Substitutions in a minibinder against a ToxN/AbiQ family toxin

The target, a type III toxin-antitoxin system toxin from Bacillota: MSFVLCFIKESYFIDHAYFVKMLDSGNTNKQSQRTHLCLKFTYNSNTFYIPLRNNLGPEIRKYGRIGHSLPSPSRPNAGLDFRYALVINSLDYIEPQTIQKIPNSQYNKLQDDISDIEKEFKTYLMGFIKAIKKNRIHREPLFRESSLINFVSELNDSHL

The starting minibinder, 85 residues long: SELAAALAAGDRSAQVEVVRNSPELREVWGSSVKARLSPAVIRRRIIRLMRELGLIRSEEDRQIILAWLREQFPGDNGADDEDDQ

The site centers on a target loop spanning A17 to K21, with the target's helical residues I14, I149 and N150 nearby. At the start, binder residues V16, V19, R20, R26 and W29 surround target Y18. Every structure and binding outcome here is computed, and none is measured. Substitutions are always in the binder, and each design is built from and compared with the reference, the best design so far.

1. Problem: Were the binder to carry R20A/Q72R, how would it fare? Solution: Likely worse than the reference. Binder R20 lies against target Y18 and F19, hydrogen-bonds to the backbone of target N150 and forms a salt bridge with target E154, while binder Q72 only grazes the loop. Alanine is too short to replace R20, a plausible cause, but the variant has no reliable bound model and the two effects cannot be separated.

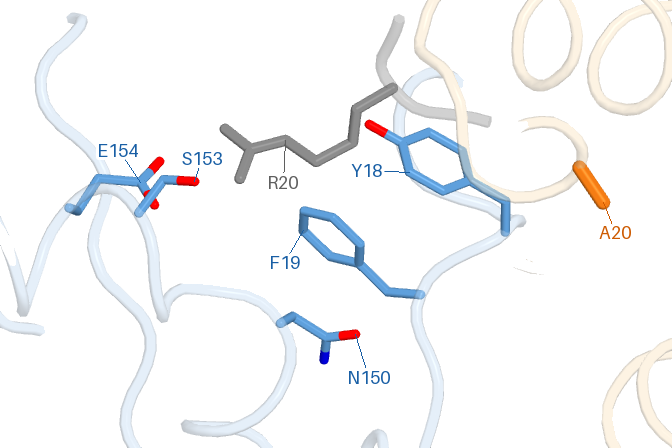
R20A overlaid on the reference pose, with the old side chain gray, the new one orange and target residues, including Y18, N150 and E154, blue. In every panel, a dashed line is a polar contact in that particular model; the text follows the consensus of the predictions, so the two can differ.

2. Problem: Does R20Y confer improved recognition of the target? Solution: No, predicted recognition worsens. The variant cannot be placed with confidence, but this time position 20 alone is responsible. Tyrosine offers a packing surface, yet presumably cannot replace arginine's flexible reach and charged, hydrogen-bonding tip.

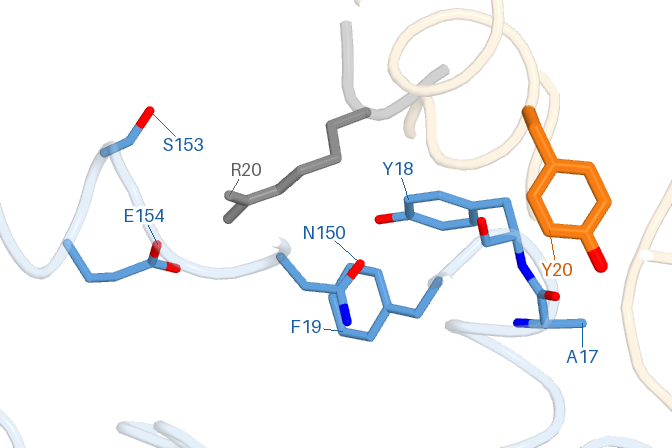
R20Y overlaid on the reference pose, near target Y18, F19, N150 and E154.

3. Problem: Might V16E/R20I/W29F be expected to bind more poorly? Solution: Yes, poorer binding is expected. In the reference, binder V16 nestles among target Y18, F19, V20 and N150, and binder W29 hydrogen-bonds to the backbone of target A17. The variant's pose is uncertain. A charge in a largely nonpolar spot, or the loss of hydrogen-bond donors at positions 20 and 29, could each contribute.

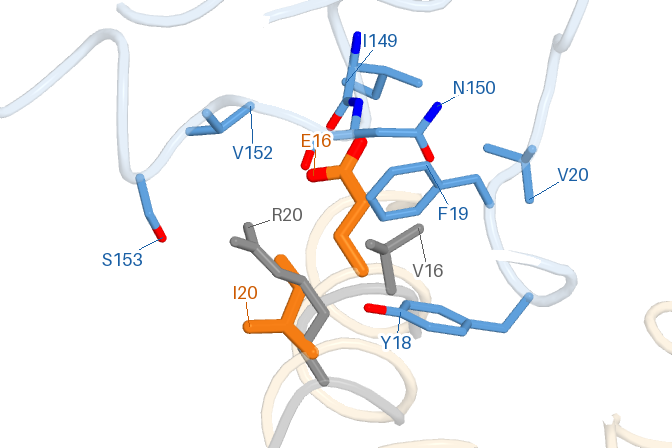
R20I and V16E overlaid on the reference pose, near target Y18, F19, V20 and N150.

4. Problem: How does G30R stack up against the reference on binding? Solution: Ahead of it, by prediction. Glycine hardly reaches target I14, whereas arginine rests against both target I14 and D15, although binder K34 loses its packing with that isoleucine. A long, positive side chain plausibly suits this pair of nonpolar and acidic neighbors, and replacing glycine may also steady the binder's third helix. G30R is carried forward.

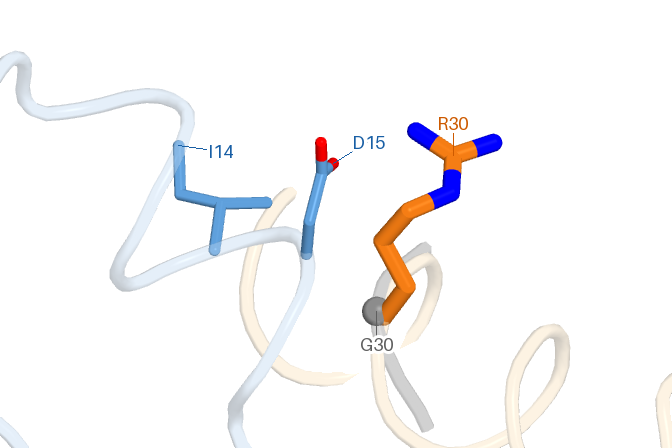
G30R beside target I14 and D15.

5. Problem: Does the R30M variant still hold onto the target as well as before? Solution: No, it is predicted to hold on far less well. Binder R30 contacts target I14 and D15, and with methionine no dependable pose emerges. Methionine is long but uncharged, which suggests that arginine's polar tip matters.

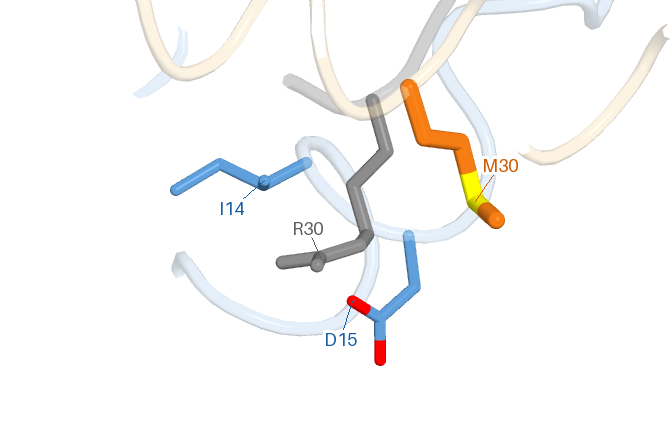
R30M beside target I14 and D15.

6. Problem: Were the binder to carry V19F, how would it fare? Solution: Likely worse than the reference. Both side chains meet target Y18 from the binder's second helix, so the contacts do not explain the drop. The larger ring may simply fit less comfortably.

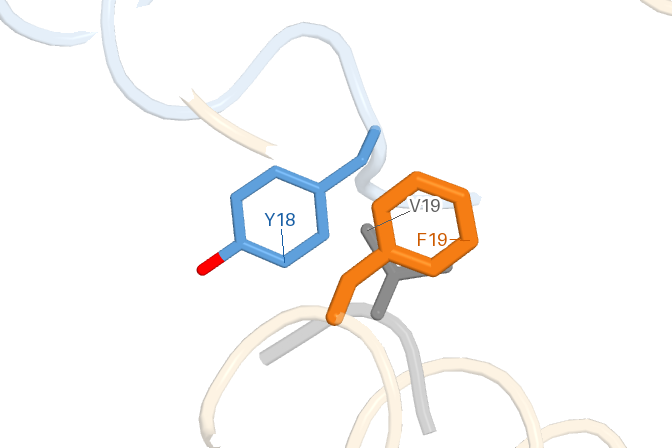
V19F beside target Y18.

7. Problem: Does R20T/Q72I improve recognition? Solution: No, predicted recognition worsens greatly. Threonine is probably too short to link target Y18, N150 and E154 as binder R20 does, while binder Q72 has only glancing contacts to lose. Position 20 is the likelier cause, though the substitutions come together and the variant's placement is unreliable.

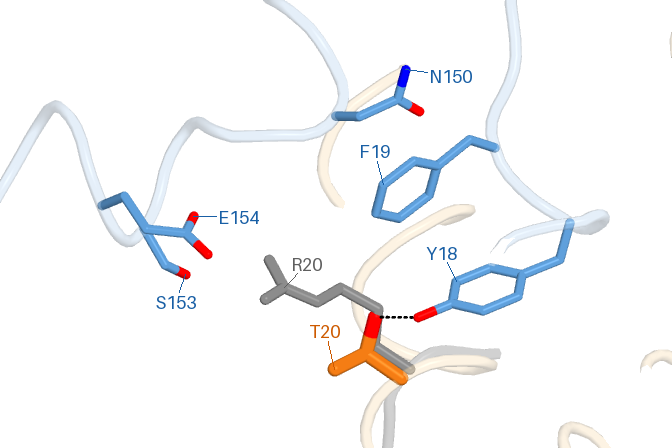
R20T near target Y18, F19, N150 and E154.

8. Problem: Might W29Y be expected to bind more poorly? Solution: No; it is predicted to bind far better. Tyrosine sits against target A17 and Y18 just as tryptophan does, and elsewhere binder Q72 gains a hydrogen bond to the backbone of target F19. Perhaps the smaller ring lets the binder settle closer to the loop, though its own contacts do not explain so large a gain. W29Y joins G30R in the reference.

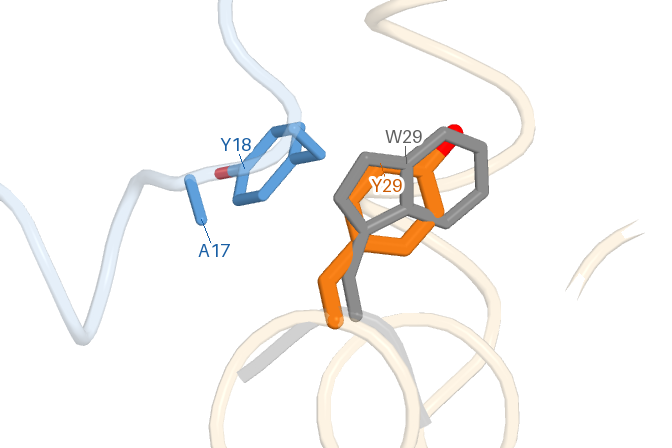
W29Y beside target A17 and Y18.

9. Problem: How does E17T/Q72L stack up against the reference? Solution: Ahead of it in predicted binding. Binder E17 only brushes target S153, and threonine makes no lasting contact. In the binder's fifth helix, Q72 hydrogen-bonds to the backbone of target Y18 and F19 and touches target V20, whereas leucine leans on target Y18. Nonpolar packing may offset the lost bonds, but neither substitution can be credited alone. Both are kept.

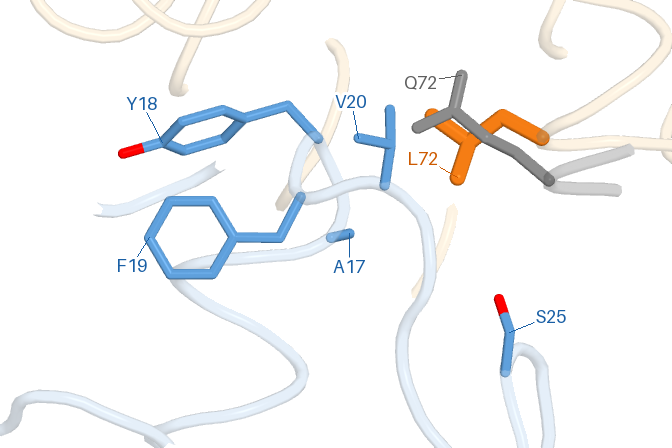
Q72L near target Y18, F19, V20 and S25.

10. Problem: Does R20N/Y29L/R30H hold onto the target as well as before? Solution: No, its computed hold is far weaker. The three original side chains together engage target I14, D15, Y18, N150 and E154, and the variant finds no convincing pose. Losing both arginines and an aromatic ring probably removes too much, though the share of each is unknown.

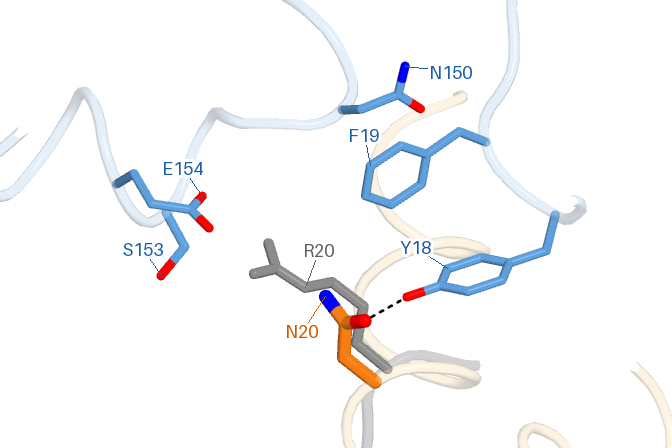
R20N near target Y18, N150 and E154.

11. Problem: Were the binder to carry R20M/K34S, how would it fare? Solution: Likely far worse than the reference. Binder K34 scarcely meets target I14, so suspicion falls mainly on position 20. Methionine could cover target Y18 but cannot reproduce arginine's polar bonds to target N150 and E154. Without a trustworthy pose, this remains an inference.

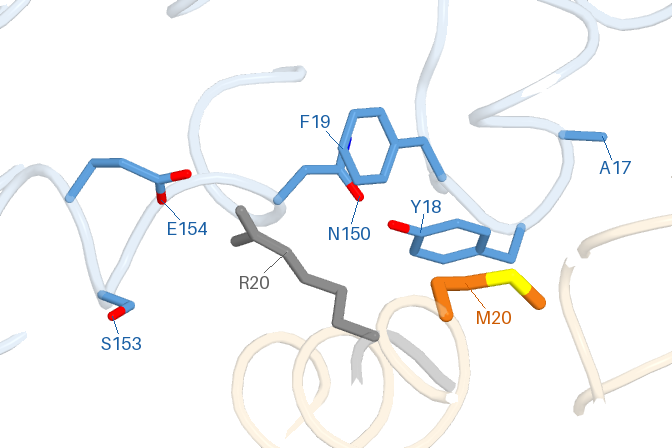
R20M overlaid on the reference pose, near target Y18, N150 and E154.

12. Problem: Does V19M/R20Y/R30W confer improved recognition? Solution: No, modelled recognition is much worse. Binder V19 and R20 flank target Y18, and binder R30 covers target I14 and D15. Where their bulkier replacements sit is unresolved. The result agrees with earlier losses at all three positions without singling one out.

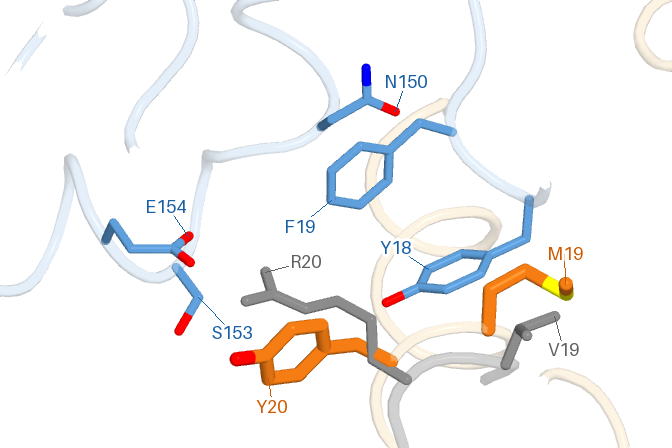
R20Y and V19M overlaid on the reference pose, near target Y18, F19, N150 and E154.

13. Problem: Might R12D be expected to bind more poorly? Solution: No; predicted binding is similar. From a binder loop, R12 skims target I149, and aspartate skims both target I149 and K21. A negative charge should suit the lysine, but the contact seems too slight to matter. The reference stays.

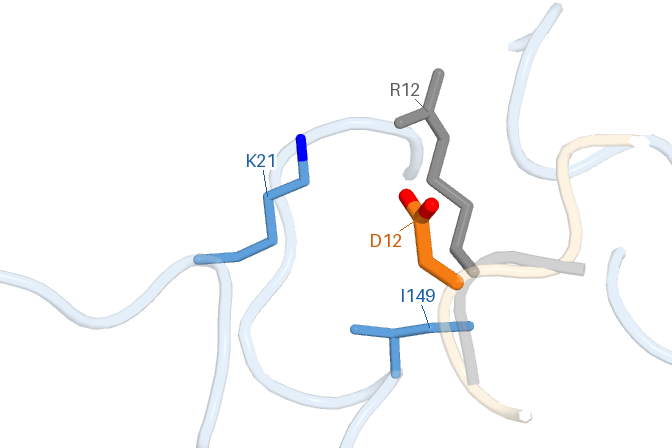
R12D near target K21 and I149.

14. Problem: How does R12D/S13A stack up on binding? Solution: Roughly level, by prediction. Binder D12 now forms a salt bridge with target K21, and alanine keeps serine's contact with target I149. The bridge brings no evident gain, perhaps because water competes for these charges. Neither substitution is kept here.

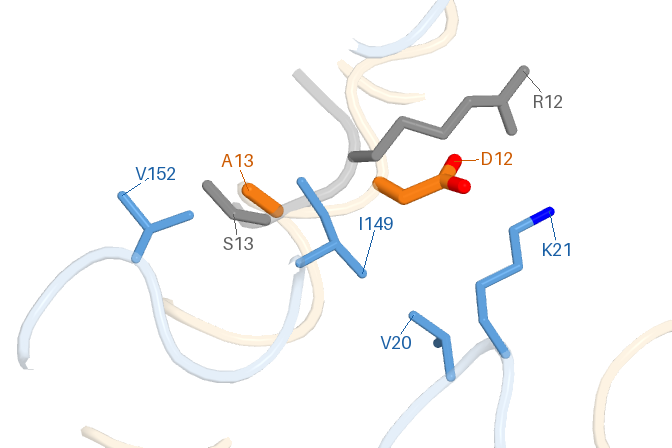
S13A and R12D near target V20, K21, I149 and V152.

15. Problem: Does S13A alone hold onto the target as well as before? Solution: Yes, it is predicted to hold just as well. Either residue rests on target I149, suggesting that the serine hydroxyl adds little. The reference is unchanged.

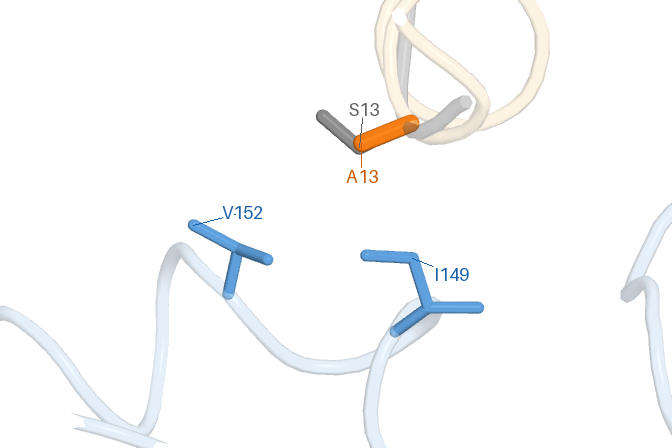
S13A beside target I149 and V152.

16. Problem: Were the binder to carry R12D/W68V/L72Q, how would it fare? Solution: Likely better than the reference. Binder D12 lies against target K21 in a salt bridge, and binder V68 lightly touches target V20, where tryptophan had no stable contact. The restored Q72 trades leucine's packing for hydrogen bonds to the backbone of target Y18 and F19, while its own backbone bonds to target S25 and G26. Elsewhere, binder V33 reaches target I14 and binder R36 pairs with target E10. In exchange, binder V16 loses its packing with target N150, binder R20 its bridge to target E154, and binder R30 its packing with target D15. Removing the bulky tryptophan may let the interface shift, but no variant isolates that effect. All three are kept.

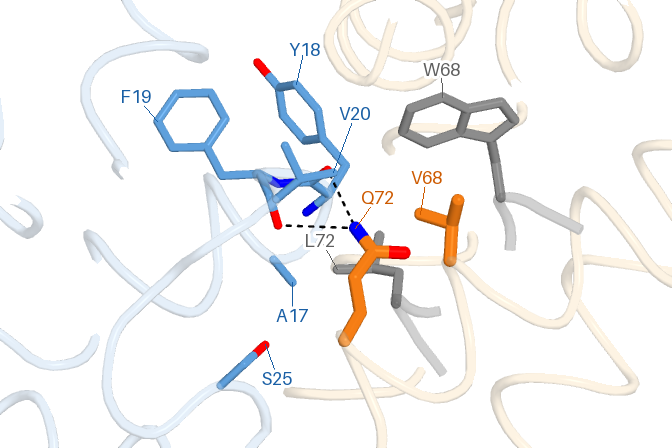
L72Q and W68V near target Y18, F19, V20 and S25.

Design 16 is the best overall and is predicted to bind far better than the start. It carries R12D/E17T/W29Y/G30R/W68V: SELAAALAAGDDSAQVTVVRNSPELREVYRSSVKARLSPAVIRRRIIRLMRELGLIRSEEDRQIILAVLREQFPGDNGADDEDDQ

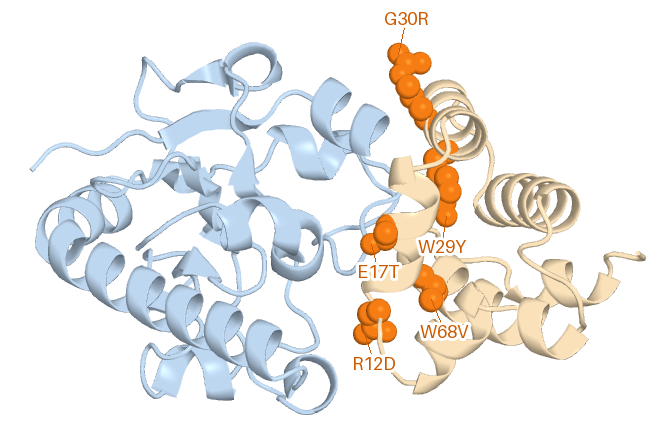
The final complex, with the target pale blue, the binder pale orange and side chains that differ from the start as orange spheres.

The predictions favor a binder that encloses target Y18, using compact nonpolar side chains at positions 16 and 19, arginines at 20 and 26, and tyrosine rather than tryptophan at 29. They also favor arginine at 30, beside target I14. Every design that replaces binder R20 fares worse, although its salt bridge appears dispensable in the final pose. Around this core, the best model has binder D12 and E71 pairing with target K21, binder R36 pairing with target E10, and binder Q72 bonding to the loop backbone. Support for D12, T17, V68 and either residue at 72 comes only from combinations, and position 13 accepts serine or alanine. The predictions argue against giving up the arginine at 20 or 30, enlarging position 19 to phenylalanine and, less certainly, placing a negative charge at 16.